Q: The target is the bacterial nitrogen regulatory protein P-II, and the binder is an antibody Fv with a heavy chain (HC) and a light chain (LC), each numbered straight through from its first residue.
Target sequence: MKLLVFVLNKEEFLEDVLEAYVEAGVAGATLLDSEGMGRFLAYEVPLFAGFKEFMKGNKPYNKTIISVIKNDDIISRVKTLVDKVVGGLENPGTGIMFTIPVDWATGLVPEDEEV
Starting binder, HC and LC: VH: EVQLQESGPGLVKPSETLSLTCTVSGFPLEIHAISWVRQPPGKGLEWLGVMITGRFALYNSVFKSRLTISKDNSKNQVSLKLSSVTAADTAVYYCARKDHAVGGFDYWGQGTLVTVSS VL: DIVLTQSPDSLAVSLGERATINCRASESLYLFGSHRLHWFQQKPGQPPKLLIYRASNRASGIPDRFSGSGSRTDFTLTISSLQAEDVAVYYCHQRRLFASTFGGGTKVEIK

The two are predicted to dock like this:
């Protein structure tokens, strides 16, 4: 059982990423509004205002998606589909995806693997 | 490499059920949503619905009461059933898949004409 | 349901001249910094072909003379210099969370 975390820096992909989560069989997810340090410096600190041009192509806001997932096959499907949606997860400025072991959880929606 | 192909009877009688199959290749069907779109002769495109997972589908509200879409991943097939057909259901029927990178329907079958006639 | 209204229904344009097609949505298609509107070209006897995605991005292999613009509810497809092979019906399309709607289509002909 793992917590899947995806920090999405390019907000324009959010709806397509959520579709990919549904296609992969994710039973539930929580969206968090978030802000990276680079965006904060570029937009909120005048000395770093020139940094905005360097960040061209990256959005100033990001979304963090968290999901507790029991079945590792669902995690693999999410990675595959989200990689396609964003044009490569390893591309600079896209975001990060990782998992953390979960010892205990309650309130989970049953995973439906209707493939 | 990605291919979709519609198949089924070209002629269906009024009040009966129209039944079509979309056969896919070049991608894993189990993790791709397949939409059905139709086009009556000389008219525009109408989205009918989408099969997202093997048990989860969304339907255009106009057709919801008559429409069933199902998926068989082992056969690489998505099926369409439209009950109680009339002459207004005469159309070319397409299956289509989005490209995940662009979000639009970049993959279409060639379409199959279904005529509803006595 | 989101309704897409295209205008005009048909358009006759001289070769090399500009063709302009409009699409209006019944509600905003702007979501999370993206416009969820696409454009398709359809020639007789063929399936639709994706031209423009997310309002302004050309699909792979689409000539530079095709461009999309607009925001929220009002969108435009422009063919800057009409060619003979551009004779077709053009559809706007929206897709949100799997559900889709198409506009009524605009037929483009050579004047």
The structures and the outcomes alike are computed by models, and none of these effects has been tested at the bench.
The first trial makes three LC replacements in the starting design: S34H and R36Y in CDR-L1, and F98Y in CDR-L3. Is this variant worth synthesizing if my goal is tighter binding?

A: Probably not; it is predicted to bind far worse. In the baseline, S34 touches target E12, R36 forms salt bridges with target E15 and D16, and F98 lies against target E19, V22 and E23, with its backbone hydrogen-bonded to E19. The variant's modelled placement is too uncertain to read new contacts from. Losing R36's positive charge beside two acids may contribute, but the three changes can't be separated.

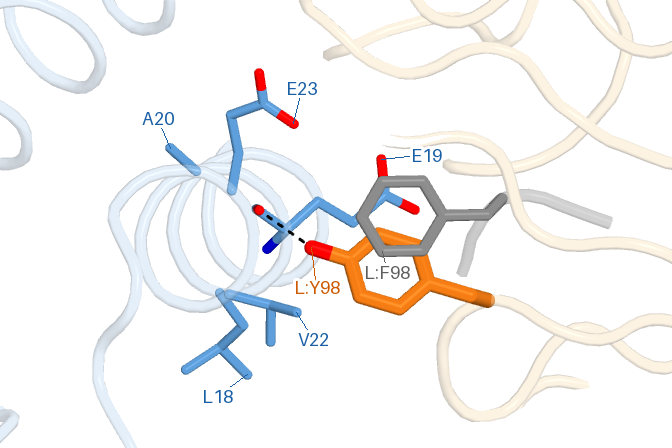
LC F98Y, with the old side chain in gray, the new one in orange and target residues L18, E19, A20, V22 and E23 in blue. Throughout, dashed lines are the polar contacts of just the one model drawn; the text goes by what most predictions agree on, which may be fewer bonds.

Q: So the starting design remains the baseline. The next trial is a single replacement in CDR-L1, LC F32Y. Would it tighten or loosen the grip on the target?

A: Tighten it, according to the prediction. F32 packs against target L14 and shares a backbone-to-backbone hydrogen bond with target E12. Y32 still covers L14 and also reaches E11 and K63, though the E12 bond disappears. Tyrosine keeps the aromatic ring and adds a polar hydroxyl, which plausibly suits a greasy residue flanked by charged ones.

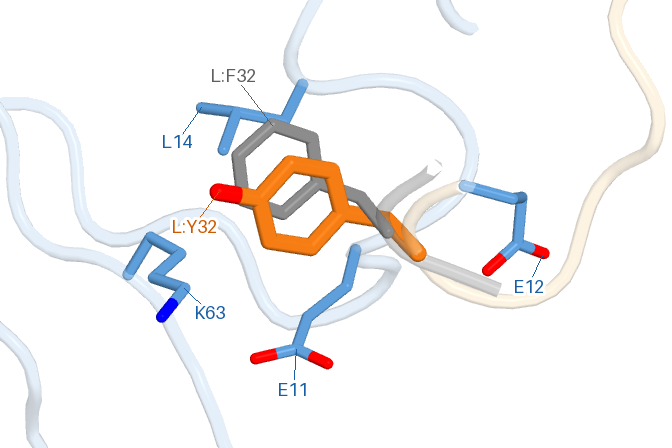
LC F32Y beside target residues E11, E12, L14 and K63.

Q: Y32 is now in the baseline. Next come HC A33L in CDR-H1, HC K98R in CDR-H3 and LC L97I in CDR-L3. Rank the trio against the baseline: which binds the target more strongly?

A: The baseline is predicted to bind more strongly. R98 keeps K98's salt bridges to target E19 and E23, and I97 keeps L97's packing on E15 and backbone hydrogen bond to E19. The visible loss is at HC 33, where alanine's backbone hydrogen bond to E23 gives way to leucine packing on that residue. The bulkier side chain may fit less well there, but the trial doesn't isolate it.

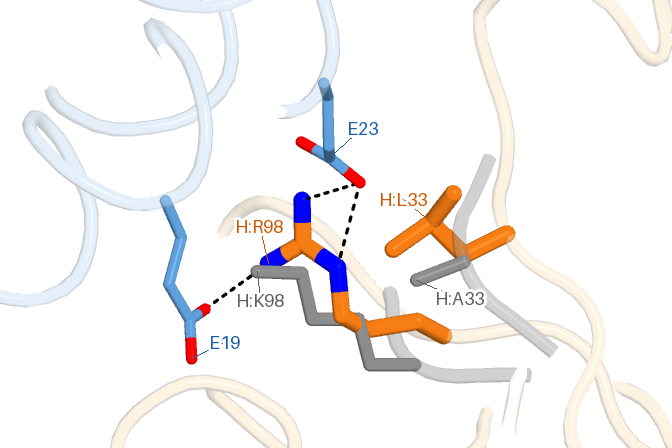
HC K98R and HC A33L beside target residues E19 and E23.

Q: The baseline stands. Now LC Y32R in CDR-L1 is paired with LC R95F in CDR-L3. Would you expect the pair to help this binder engage the target?

A: No, the pair is expected to hinder engagement. R32 still packs on target E11 and L14 and gains a salt bridge with E11, but its positive charge sits near that of target K63. At LC 95, arginine's salt bridges to target D16 and E19 vanish, and phenylalanine only grazes E19. Giving up a positive charge among acids is a plausible cost, though the two effects are not separated.

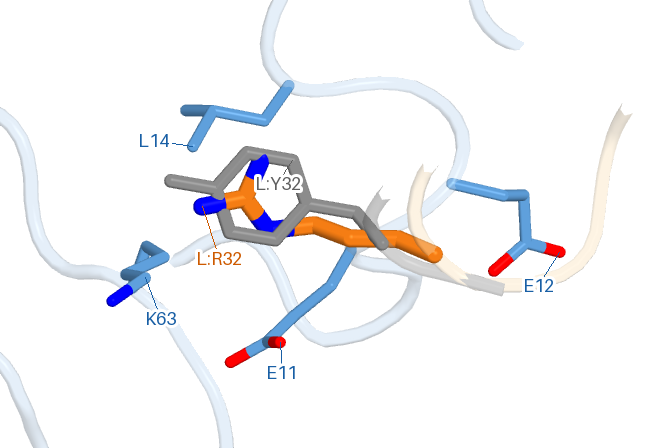
LC Y32R beside target residues E11, E12, L14 and K63.

Q: With Y32 and R95 still in the baseline, Y32R returns, this time alongside LC S34R, also in CDR-L1. Is this variant predicted to bind the target more strongly?

A: Yes, it is predicted to bind more strongly. R32 keeps tyrosine's contacts with target E11 and L14 and forms a salt bridge with E15. S34 hardly met E12, whereas R34 packs on E12 and F13 and pairs with D16. Added positive charge facing an acidic helix is the likely reason, although the model also loses two HC contacts with E23, from A33 and H100. The share owed to each arginine is unknown.

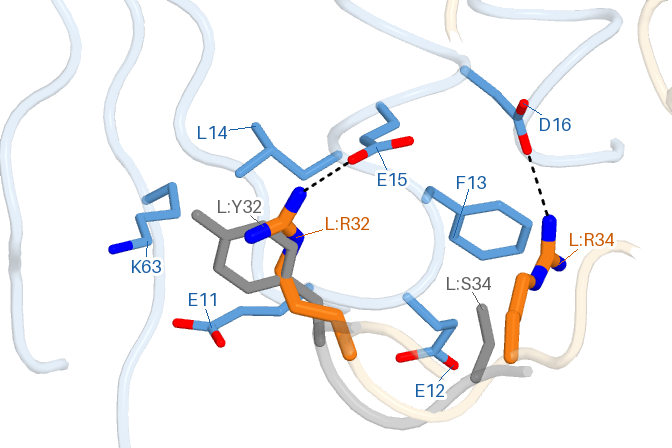
LC Y32R and LC S34R beside target residues E11, E12, F13, L14, E15, D16 and K63.

Q: Both arginines join the baseline. Next is a single change in the same loop, LC R36K. Does it compromise binding relative to the baseline?

A: No, it is predicted to match it. R36 packs on target E15 and forms salt bridges with E15 and D16. K36 keeps both salt bridges and loses only the packing. The two side chains carry the same charge, which probably explains the small effect.

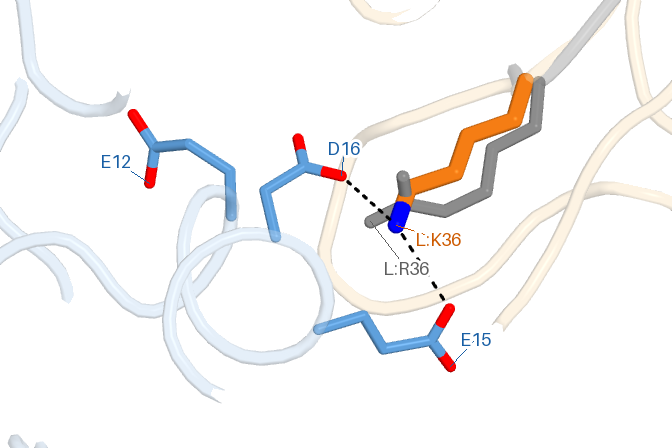
LC R36K beside target residues E12, E15 and D16.

Q: R36 stays. On the other chain, HC E30H in CDR-H1 is combined with HC H100M in CDR-H3. Is that variant worth synthesizing for tighter binding?

A: Probably not; predicted binding looks unchanged. Residue 30 makes only faint contact either way. H100 hydrogen-bonds to target E23 and packs on L81, K84 and V85; M100 loses the hydrogen bond but packs on E23, L81 and K84. Methionine's flexible, greasy side chain may make up for the lost polar contact.

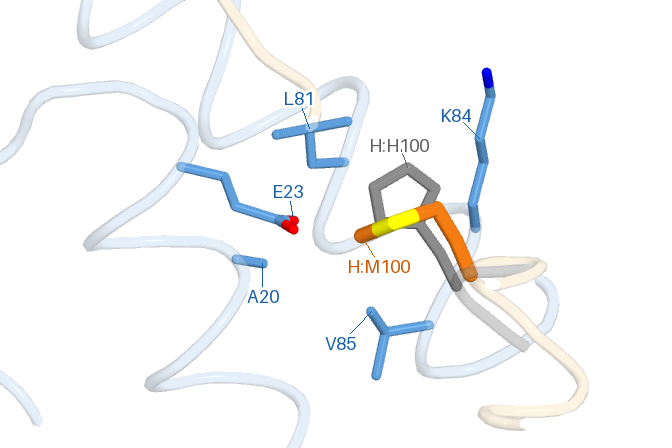
HC H100M beside target residues A20, E23, L81, K84 and V85.

Q: The baseline is unchanged. Now HC H32Y alone, in CDR-H1: would it tighten or loosen the grip?

A: Neither, by the prediction. Both histidine and tyrosine only brush target K84. A side chain with so little contact probably has little influence, whichever ring it carries.

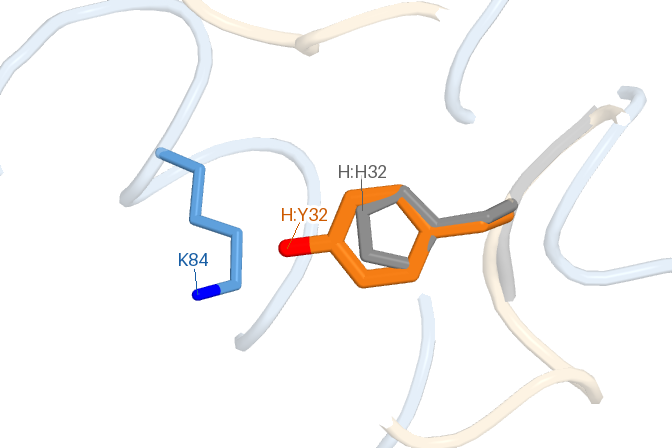
HC H32Y beside target residue K84.

Q: H32 stays. The next trial joins HC G54H in CDR-H2, HC H100V in CDR-H3 and LC L97N in CDR-L3. Rank it against the baseline: which binds more strongly?

A: The baseline is predicted to bind more strongly. H54 swaps glycine's backbone-to-backbone hydrogen bond with target V115 for contacts with E114. V100 still packs on L81, K84 and V85 but loses the hydrogen bond to E23. N97 loses the backbone hydrogen bond to E19, and HC contacts with V115 from T53, K71 and N73 also go. Losses at several places fit the result, but no single replacement can be blamed.

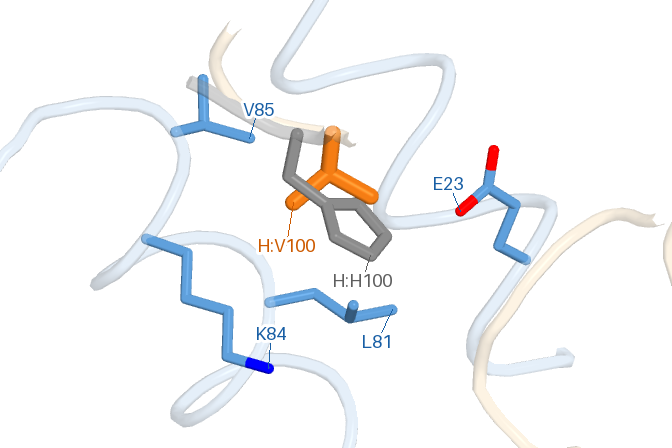
HC H100V beside target residues E23, L81, K84 and V85.

Q: The baseline holds. What about two CDR-H2 replacements, HC T53Y and HC R55N? Would you expect them to help the binder engage the target?

A: No, predicted engagement seems unaffected. T53 packs on target E23 and V115 and hydrogen-bonds to D112. Y53 instead packs on A24, G25, D112 and E114, with hydrogen bonds to R77 and the D112 backbone. R55 packs on D112 and E114, while N55 hardly meets V115. The larger tyrosine's new contacts may offset what residue 55 gives up.

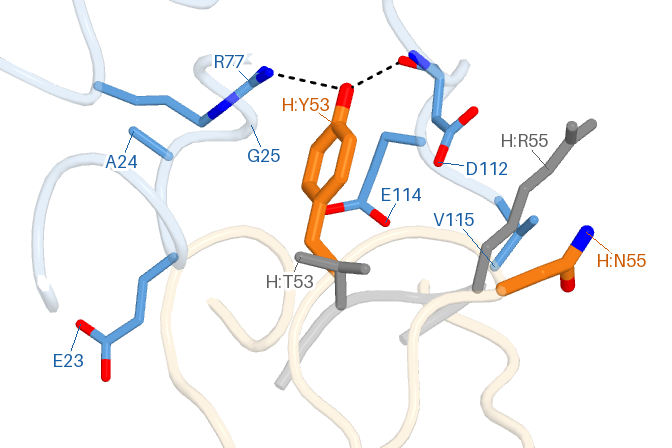
HC T53Y and HC R55N beside target residues E23, A24, G25, R77, D112, E114 and V115.

Q: Neither is kept. In CDR-L3, is LC L97M predicted to bind more strongly?

A: No, it is predicted to be comparable. L97 holds target E19 through a backbone hydrogen bond. M97 keeps that bond and adds packing on E15 and E19. Both side chains are greasy and similar in size, so a small effect is unsurprising.

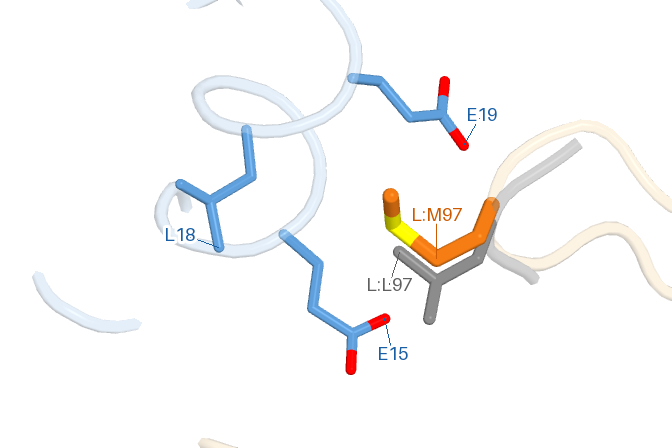
LC L97M beside target residues E15, L18 and E19.

Q: L97 stays for now. Next to it, does LC F98N compromise binding relative to the baseline?

A: Yes, it is predicted to compromise it. The backbone hydrogen bond to target E19 survives, and N98 gains a hydrogen bond to E23. What goes is phenylalanine's packing on V22 and E23. Since this is the only replacement, the loss of a large greasy ring against V22 is the likeliest reason.

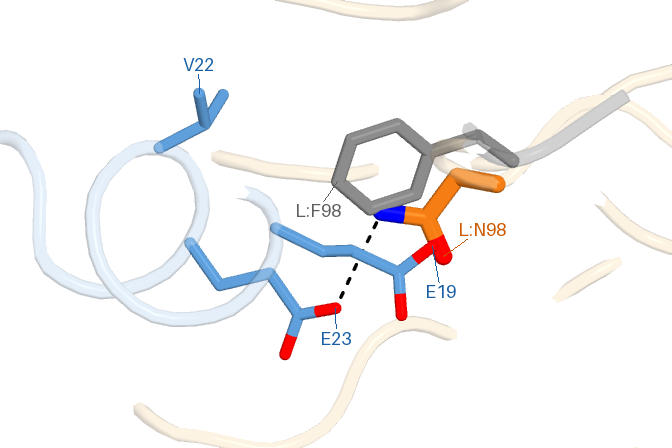
LC F98N beside target residues E19, V22 and E23.

Q: F98 stays. Now three LC replacements come together: L31Y and R32Y in CDR-L1, and L97F in CDR-L3. Is this variant worth synthesizing for tighter binding?

A: Yes, likely worth it, since it is predicted to bind more strongly. Y31 packs on target E15 as L31 did. Y32 gives up arginine's salt bridge with E15 but packs on E11, L14 and E15. F97 keeps the backbone hydrogen bond to E19 and adds packing on E15, L18 and E19. The broader aromatic surface may outweigh the lost charge pair and some lost HC contacts with V115, though credit can't be divided.

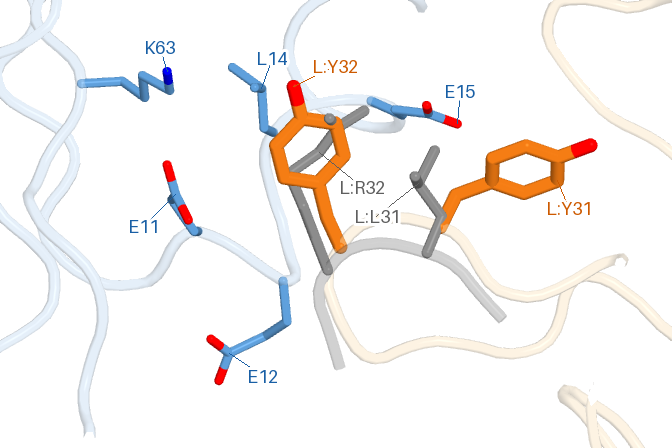
LC R32Y and LC L31Y beside target residues E11, E12, L14, E15 and K63.

Q: All three enter the baseline. Two earlier replacements now return as a pair, HC H32Y and LC R36K. Would they tighten or loosen the grip?

A: Neither, by the prediction. Y32 on HC merely brushes target K84, where histidine has no steady contact. On LC, R36 pairs with D16, while K36 pairs with both E15 and D16 and packs on E15. HC R55 loses its salt bridge with D112, which may offset those gains.

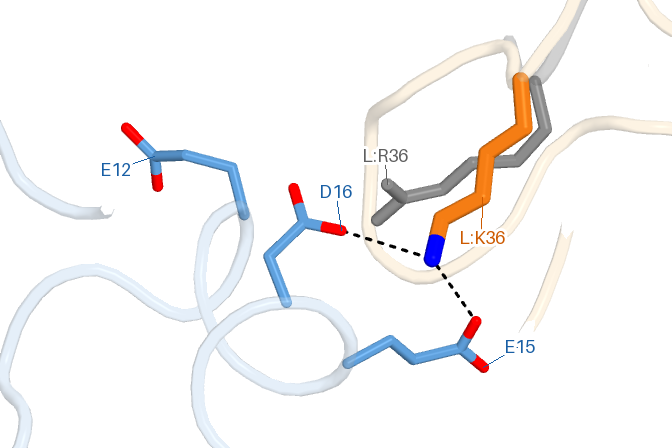
LC R36K beside target residues E12, E15 and D16.

Q: The baseline is unchanged. The next trial combines HC R55V in CDR-H2 with LC Y32F and LC F97L. Rank it against the baseline: which binds more strongly?

A: The baseline is predicted to bind more strongly. V55 still packs on target D112 but can't form arginine's salt bridge. F32 keeps tyrosine's packing on E11, L14 and E15, without the hydroxyl. L97 keeps the backbone hydrogen bond to E19 but loses packing on E15, L18 and E19. Lost charge and lost aromatic surface both fit the result, and the trial doesn't separate them.

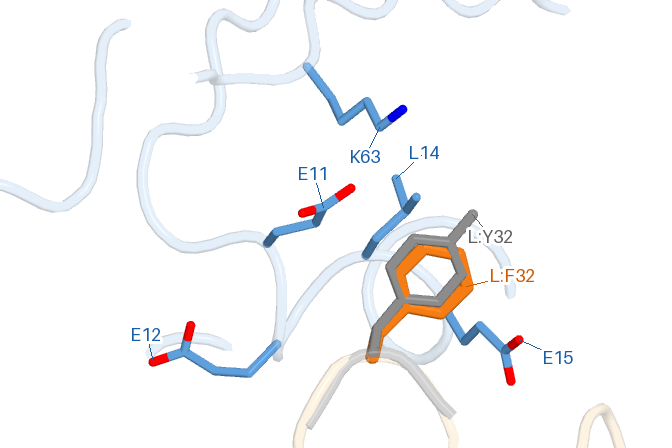
LC Y32F beside target residues E11, E12, L14, E15 and K63.

Q: R55, Y32 and F97 all stay. Now HC I52S in CDR-H2 is paired with LC F97Y. Would you expect this to help engagement?

A: No, it is expected to hinder engagement. I52 packs on target V22 and E23, while S52 only skims E23. Y97 still packs on E15 and E19 but loses the contact with L18 and the backbone hydrogen bond to E19. Replacing a greasy side chain with a small polar one beside V22 is a plausible cost, but the LC change may matter too.

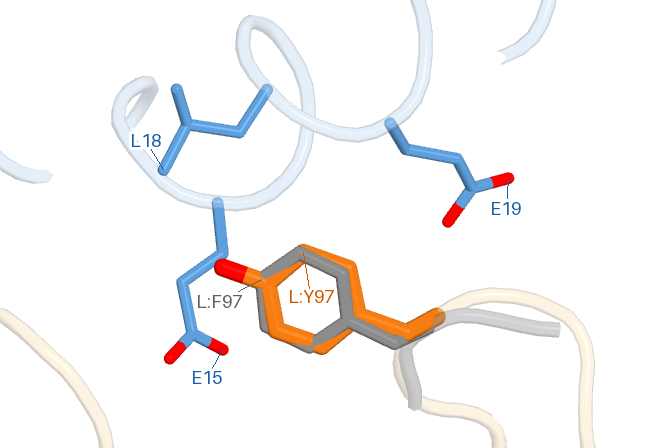
LC F97Y beside target residues E15, L18 and E19.

Q: Which design is the overall best, and how does it differ from the start?

A: It is the baseline set by the L31Y, R32Y and L97F trial. Relative to the start it carries four LC replacements, L31Y, F32Y, S34R and L97F, with HC unchanged. It is predicted to bind far better than the starting design, and its modelled interface is only moderately certain.
Best design, HC and LC: VH: EVQLQESGPGLVKPSETLSLTCTVSGFPLEIHAISWVRQPPGKGLEWLGVMITGRFALYNSVFKSRLTISKDNSKNQVSLKLSSVTAADTAVYYCARKDHAVGGFDYWGQGTLVTVSS VL: DIVLTQSPDSLAVSLGERATINCRASESLYYYGRHRLHWFQQKPGQPPKLLIYRASNRASGIPDRFSGSGSRTDFTLTISSLQAEDVAVYYCHQRRFFASTFGGGTKVEIK

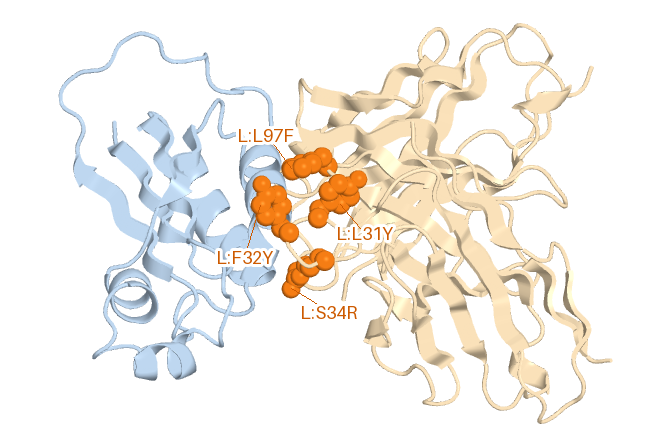
The whole final complex, with the target in pale blue, the binder in pale orange and the side chains that differ from the start as orange spheres.

Q: What, then, does this target want from a binder?

A: The predictions favor positive charge and aromatic surface on LC, set against the acidic helix running from target E11 to E23. Arginine at LC 34 appears in a favored pair, and LC 36 seems to need a positive charge, since lysine does as well as arginine. Keeping arginine at LC 95 looks prudent, though its loss was only tried alongside another change.

At LC 32, tyrosine does better than phenylalanine when changed alone; arginine also features in a favored pair, so its merit depends on its neighbors. LC 98 favors phenylalanine, and asparagine there is the clearest single replacement to avoid. At LC 97, phenylalanine belongs to the best combination, methionine merely equals leucine, and asparagine and tyrosine appear only in weaker combinations.

On HC, the modelled contacts favor a greasy residue at 52 facing V22, a positive charge at 98 facing E19 and E23, and a side chain at 100 that can pack on L81 and K84. Small alanine at 33 is the safer choice. Position 32 tolerates histidine or tyrosine. At 55, arginine can pair with D112, but asparagine was tolerated alongside T53Y, so its importance remains unsettled.